# Mutating a minibinder against enoyl-ACP reductase

The target, a sequence from the enoyl-(acyl carrier protein) reductase of *Pedobacter nyackensis*: MGLTKTLARTGAPFGIRVNCIAPGIIETDLLNKTHGIDGVAKIAEGVPLGIGQPRDIGLAVAFLAGEGGNYITGATIDINGGLYFR

The starting design, a 93-residue minibinder: MTIRELIRLLAREYARHDSRSPRARELLRAIRRELRRLFGSERARRAAGPPVFRARRRRDGRSVDFSLVFPAREGGRLKWVVITFREPAARLR

The two are predicted to dock like this:
Amino acid sequence: MGLTKTLARTGAPFGIRVNCIAPGIIETDLLNKTHGIDGVAKIAEGVPLGIGQPRDIGLAVAFLAGEGGNYITGATIDINGGLYFR
Amino acid sequence: MTIRELIRLLAREYARHDSRSPRARELLRAIRRELRRLFGSERARRAAGPPVFRARRRRDGRSVDFSLVFPAREGGRLKWVVITFREPAARLR
Repeated sequence: MGLTKTLARTGAPFGIRVNCIAPGIIETDLLNKTHGIDGVAKIAEGVPLGIGQPRDIGLAVAFLAGEGGNYITGATIDINGGLYFR
Repeated sequence: MTIRELIRLLAREYARHDSRSPRARELLRAIRRELRRLFGSERARRAAGPPVFRARRRRDGRSVDFSLVFPAREGGRLKWVVITFREPAARLR
């Protein structure tokens, strides 16, 4: 049983919702240092929406915490710019 | 002390001080311990960096949305576990 689903089940009676974000490739200082400008551009070519930003993840968290997430628990949300599809 | 009481204390601390205050950090640690007790799984806490806690008052002023985000490894991959709850604003005074 997945970690997120187990926690969601346990938390629900207490009004606690639990979800998981599975990020794709996110532009961070580490990514830029590891690959440089040209390397990051090459990586971005493989991602339909390009390299993600930390803000993209932050907005998803805000959505889950707010009204839009009221009935969402136990979900894993892929935030990956089309890097892969389930 | 229940997880809801700890959250109310943390929300009060945010309202008066920086979320990085020593008291806020102590409350976050207590919340982590209570979550571990309630959920019974150390895997939820395995690759835990510092938890990120956010509180956002709704525009209508009636409730506050909370999020607590933990990094966790599952199947060798780093994922972000997002724990969310809402409290009526009246209970935070």

The site centred on a target strand running from Arg17 to Pro23, with helical surfaces nearby around Leu7 and Val61. The binder's third strand paired with it, forming backbone hydrogen bonds from Trp80, Val82 and Thr84 to target Ile21, Asn19 and Arg17, respectively.

All structures and binding changes here were computed, with nothing measured in the lab. A script chose the mutations, applying each set to the baseline, the best design so far.

## R58Y/E74Q/L78K

For R58Y/E74Q/L78K, the predicted outcome was a loss of affinity. Binder position 58 gave up its salt bridge to target Glu67, and position 74 its hydrogen bond to the backbone of target Leu3. Lys78 stayed peripheral. The whole binder also shifted, making blame hard to assign, and the baseline stayed.

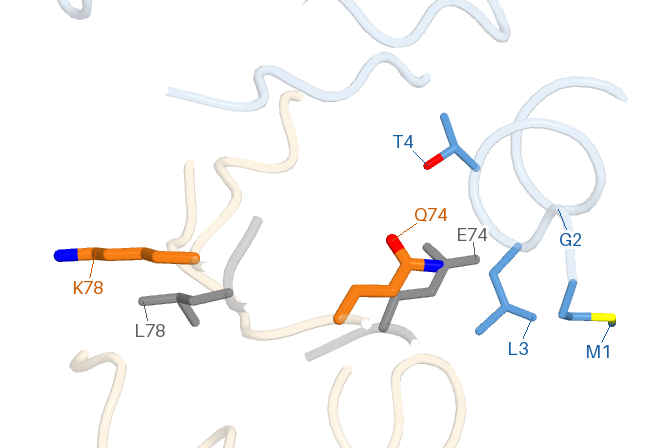
E74Q and L78K with target Met1, Gly2, Leu3 and Thr4, showing old side chains in gray, new ones in orange and target residues in blue. Each close-up shows one of several predicted models, with close polar atoms joined by dashes; the text counts only contacts that most of the models share.

## V82Q/I83Q

V82Q/I83Q yielded a binder modelled to grip the target less firmly. Binder Val82 had nestled against target Ile21, Val61 and Leu64. Glutamine kept the strand pairing and hydrogen-bonded to the Val61 backbone, but lost Ile21 and Leu64. Gln83 still touched target Val18. Polar amides probably suited these greasy surroundings poorly, and both were dropped.

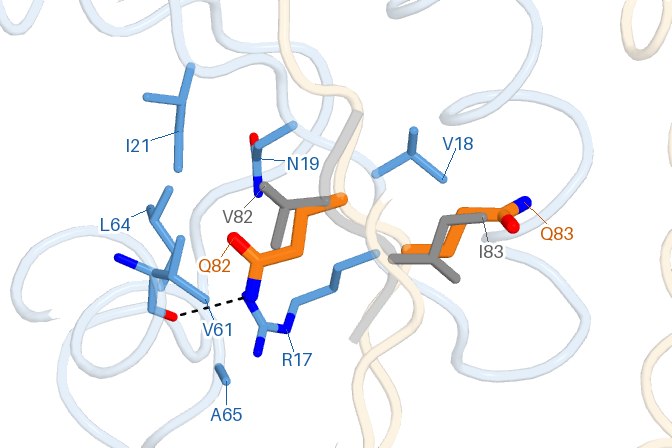
V82Q and I83Q among target Val18, Asn19, Ile21, Val61 and Leu64.

## I3V/F39Y/F66T

The I3V/F39Y/F66T mutant's predicted engagement with the target faded. Binder Phe39 had rested on target Leu7 and Thr10, whereas tyrosine found no stable partner. Positions 3 and 66 lost only faint contacts. The binder moved too, breaking its Arg4 hydrogen bond and Arg58 salt bridge, so the cause was unclear. Nothing was kept.

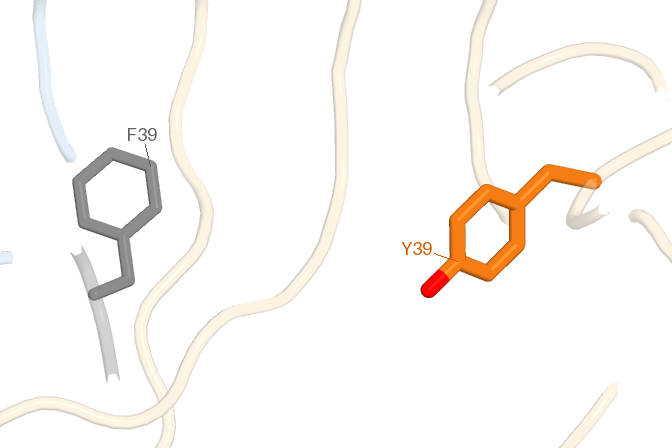
F39Y, with the old binder overlaid on the new pose and no target residue near enough to draw.

## W80F/I83L

In silico, W80F/I83L raised affinity. Binder Phe80 kept tryptophan's backbone bond and added packing against target Ile21, Pro23 and Ile57. Leu83 reached target Ile16 as well as Val18. Both may have fitted their nonpolar patches more closely, though their shares could not be separated. This mutant became the baseline.

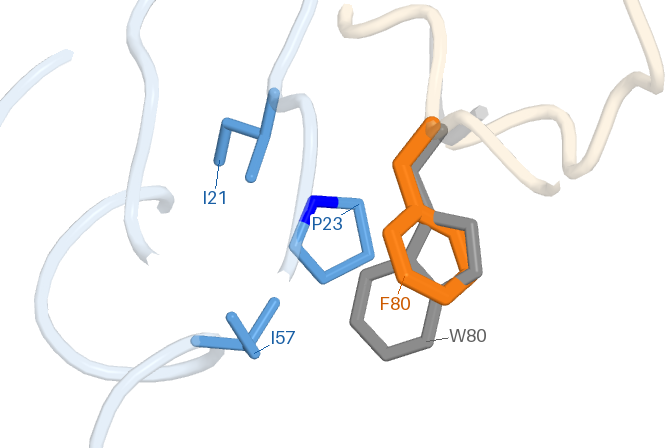
W80F beside target Ile21, Pro23 and Ile57.

## E74F/V82E

Swapping in E74F/V82E left a weaker predicted binder. Binder position 74 lost its contact with target Met1. Glu82 held the backbone pairing, but both it and neighbouring Phe80 came away from target Ile21. Placing a carboxylate among hydrocarbon side chains was plausibly costly, and the pair was discarded.

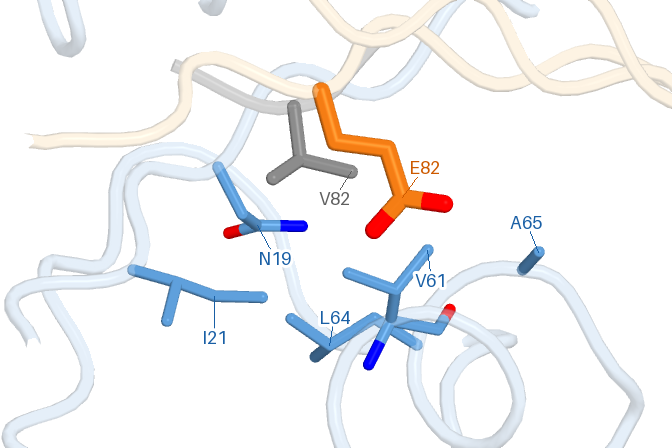
V82E near target Asn19, Ile21, Val61, Leu64 and Ala65.

## R58H/R86K

With R58H/R86K, the prediction was essentially unchanged affinity. Binder His58 hydrogen-bonded to target Glu67, which arginine only grazed in this baseline. Lys86, like the arginine it replaced, merely brushed the target around Asn70. The added hydrogen bond brought no evident benefit, and the baseline held.

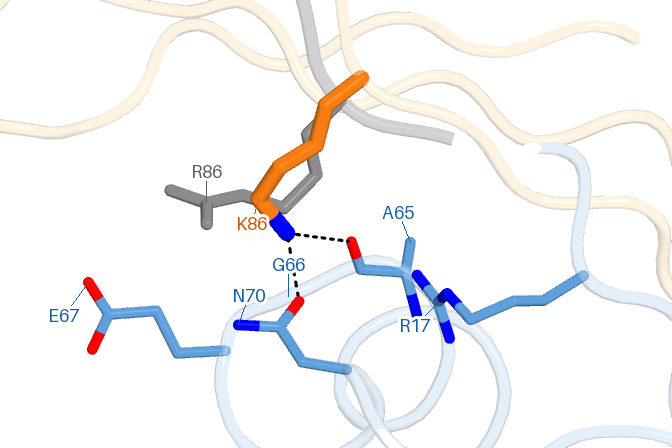
R86K near target Arg17, Ala65, Gly66, Glu67 and Asn70.

## F39Y/E74N

F39Y/E74N gave a binder expected to hold on about as firmly as the baseline. This time binder Tyr39 stayed on the target helix, touching Thr6 and Leu7 and trading Thr10 for Leu3. Asn74 let go of target Met1, suggesting that contact mattered little. Neither mutation was carried forward.

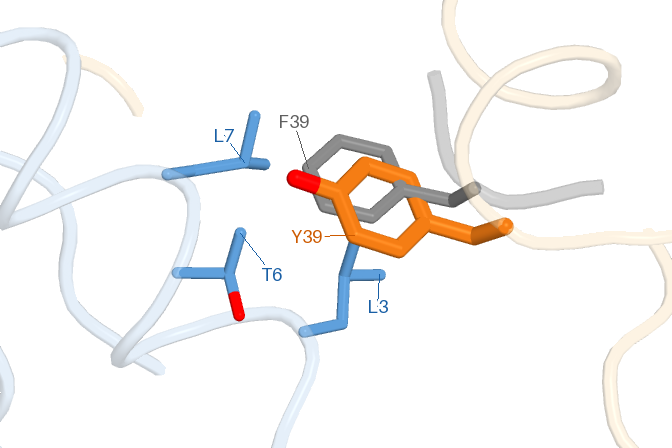
F39Y beside target Leu3, Thr6 and Leu7, with the old binder overlaid on the new pose.

## R46F/K79I/F80W

For the R46F/K79I/F80W mutant, modelled engagement remained steady. Binder Phe46 made no lasting contact, and Ile79 kept target Cys20 but lost Met1 and Ala22. Restoring Trp80 removed the packing on target Ile21, Pro23 and Ile57. These losses did not explain the even result, which cautions against crediting Phe80 alone for the earlier gain. The baseline remained.

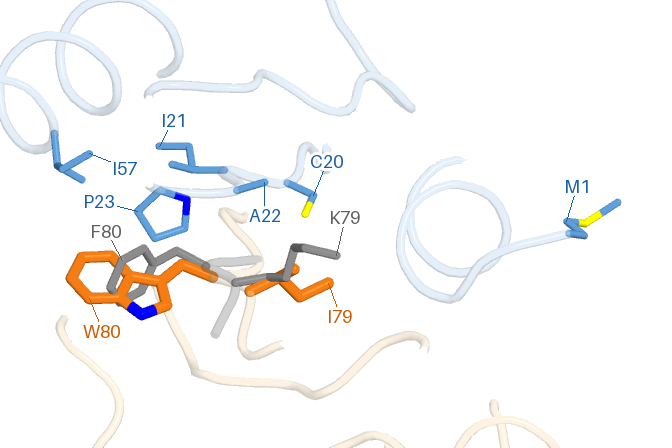
F80W and K79I with target Met1, Cys20, Ile21, Ala22, Pro23 and Ile57.

## F39L/F85M

In the model, F39L/F85M did not appreciably alter affinity. Binder Leu39 kept target Leu7 and picked up Leu3 while losing Thr6 and Thr10. Met85 lay against target Ile16, just as phenylalanine had. Neither position seemed to require an aromatic ring, but the mutations were not adopted.

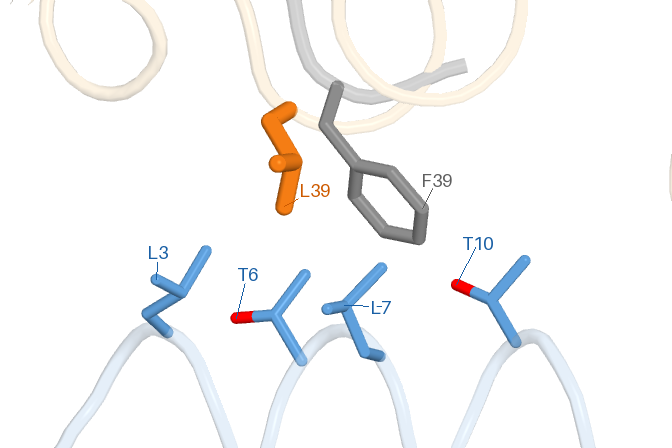
F39L alongside target Leu3, Thr6, Leu7 and Thr10.

## L78A/L83F/T84K

Introducing L78A/L83F/T84K made a far weaker predicted binder. Binder Thr84 had formed a side-chain hydrogen bond with target Arg17. Lysine instead put positive charge near that arginine, although it found bonds to target Gly66 and Asn70. Phe83 traded target Ile16 for Leu7, while Ala78 remained marginal. Binder Val82 also lost target Ile21 and Val61. Repulsion and disturbed packing may both have contributed, and the set was rejected.

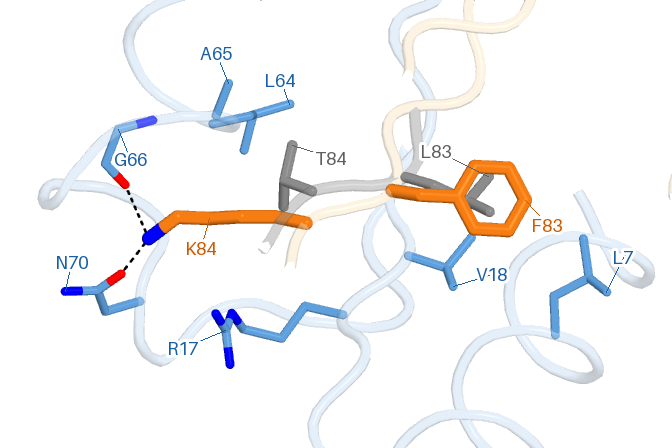
T84K and L83F among target Leu7, Arg17, Val18, Gly66 and Asn70.

## I7L/V81L

The computed result for I7L/V81L was a gain of affinity. Binder Val81 had only skimmed the target, whereas the longer leucine packed against target Thr4, Leu7 and Val18. Binder position 7 kept its contact with target Ile16, and binder Leu78 settled onto target Pro23. Better filling between the target's helix and strand was a plausible reason, though V81L was not tested alone. Both mutations entered the baseline.

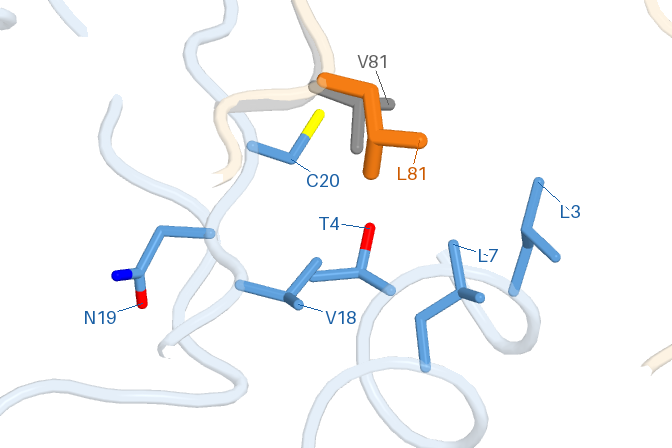
V81L surrounded by target Leu3, Thr4, Leu7, Val18, Asn19 and Cys20.

## R4I/L78F

R4I/L78F produced a binder with a looser predicted grip. Binder Arg4 had hydrogen-bonded to the backbone of target Phe14 and Gly15. Isoleucine kept the packing on target Phe14 and Ile16 and added Thr10, but its side chain cannot donate such bonds. Phe78 touched target Pro23 as leucine had. The lost hydrogen bonds were the likelier cost, and the baseline stood.

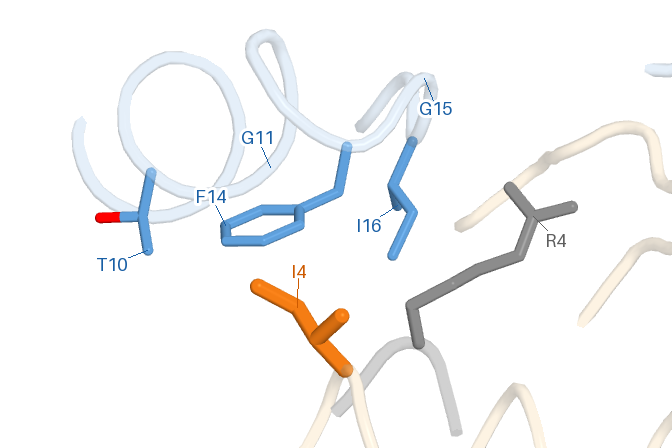
R4I near target Thr10, Gly11, Phe14, Gly15 and Ile16.

## F39A/E42H/A44V

The F39A/E42H/A44V mutant's engagement likely intensified, according to the model. Binder Ala39 gave up most of phenylalanine's contact with the target's first helix. However, His42 packed on target Gly2, Leu3 and Thr6 and hydrogen-bonded to Thr6, where glutamate had made no stable contact. Val44 stayed off the interface. Histidine apparently took over this surface, perhaps helped by the smaller residue at 39. All three were carried forward.

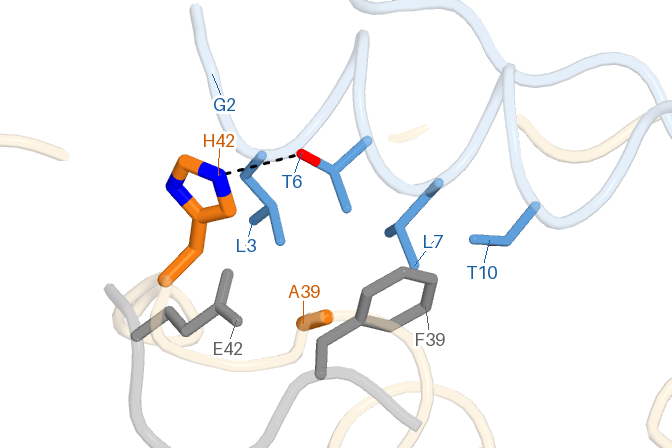
F39A and E42H against target Gly2, Leu3, Thr6, Leu7 and Thr10.

## R45K/R86Q

In silico, R45K/R86Q left affinity about where it was. Binder Lys45 kept target Leu3 but lost arginine's hydrogen bond to Thr4. Gln86 shed both a bond to target Asn70 and an unfavourable proximity to target Arg17. These effects may have cancelled or simply been small, and the baseline was retained.

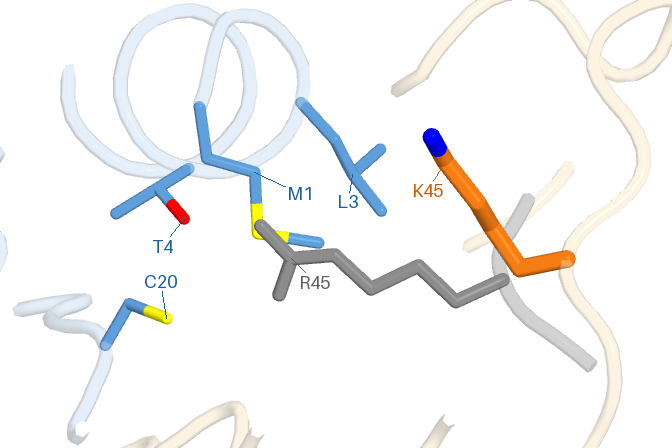
R45K near target Met1, Leu3, Thr4 and Cys20.

## L78A/F80V/L83F

Swapping in L78A/F80V/L83F gave a weaker binder in the prediction. Binder Ala78 lost its packing on target Pro23, and Val80 kept its backbone bond but no longer covered target Ile21, Pro23 or Ile57. Phe83 again exchanged target Ile16 for Leu7, and binder Thr2 and Ile3 came off the target. The combined loss of packing probably hurt, and nothing was kept.

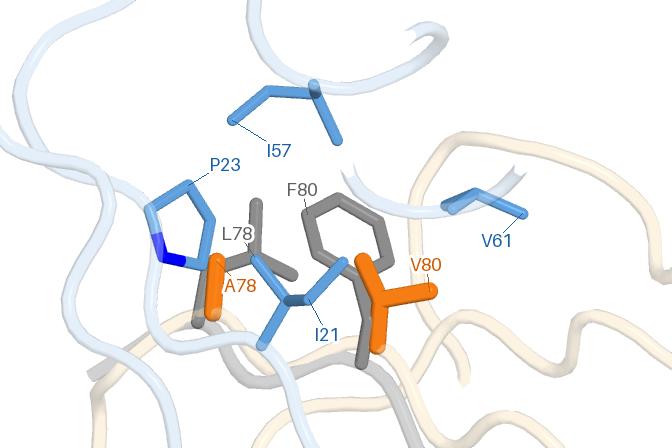
F80V and L78A with target Ile21, Pro23, Ile57 and Val61.

## A39N/V82E/R86K

For A39N/V82E/R86K, the expected outcome was reduced affinity. Binder Asn39 gained contact with target Leu3, while Lys86 lost the bond to target Asn70. Glu82 once more let go of target Ile21. R86K had been tolerated earlier, whereas every polar replacement of Val82 accompanied a predicted loss, making V82E the main suspect. The baseline stayed.

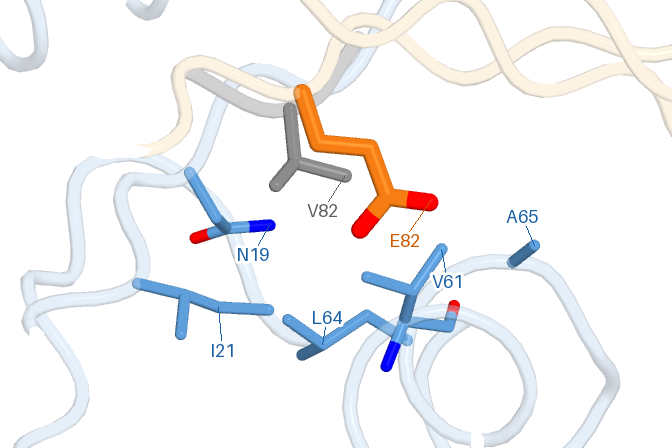
V82E beside target Asn19, Ile21, Val61, Leu64 and Ala65.

## The best design

The best design combined I7L/F39A/E42H/A44V/W80F/V81L/I83L. It was predicted to bind far better than the start, with a confidently modelled interface.

Its sequence: MTIRELLRLLAREYARHDSRSPRARELLRAIRRELRRLAGSHRVRRAAGPPVFRARRRRDGRSVDFSLVFPAREGGRLKFLVLTFREPAARLR

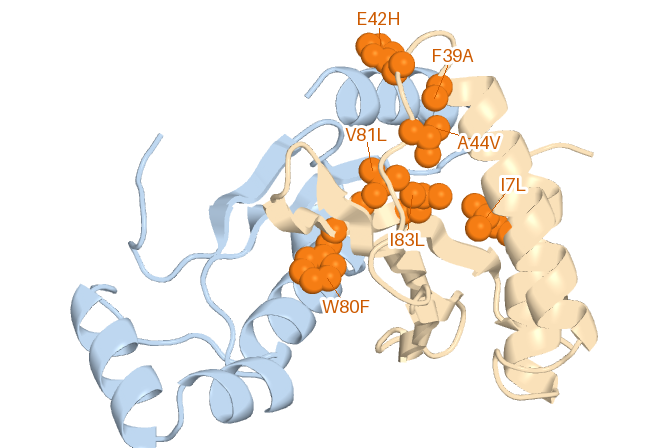
The final complex, with the target in pale blue, the binder in pale orange and side chains that differ from the start as orange spheres.

## What this target wants

The predictions favor a binder strand that pairs with target Arg17, Asn19 and Ile21 and carries well-fitted nonpolar side chains. On one face, binder Phe80 covered target Ile21, Pro23 and Ile57, while Val82 met Ile21 and Val61. On the other, leucines at binder positions 81 and 83 covered target Leu7, Ile16 and Val18.

Around that core, the models favor a few hydrogen-bonding side chains: binder Thr84 for target Arg17, Arg4 for the backbone near target Phe14, and His42 for target Thr6. Binder positions 39, 45, 85 and 86 appeared more forgiving.

The predictions argue against polar or charged residues at binder position 82, lysine at 84, isoleucine at 4, and the combination of a shortened 78 with a bulky 83. Because mutations always came in groups, each of these preferences remains an inference.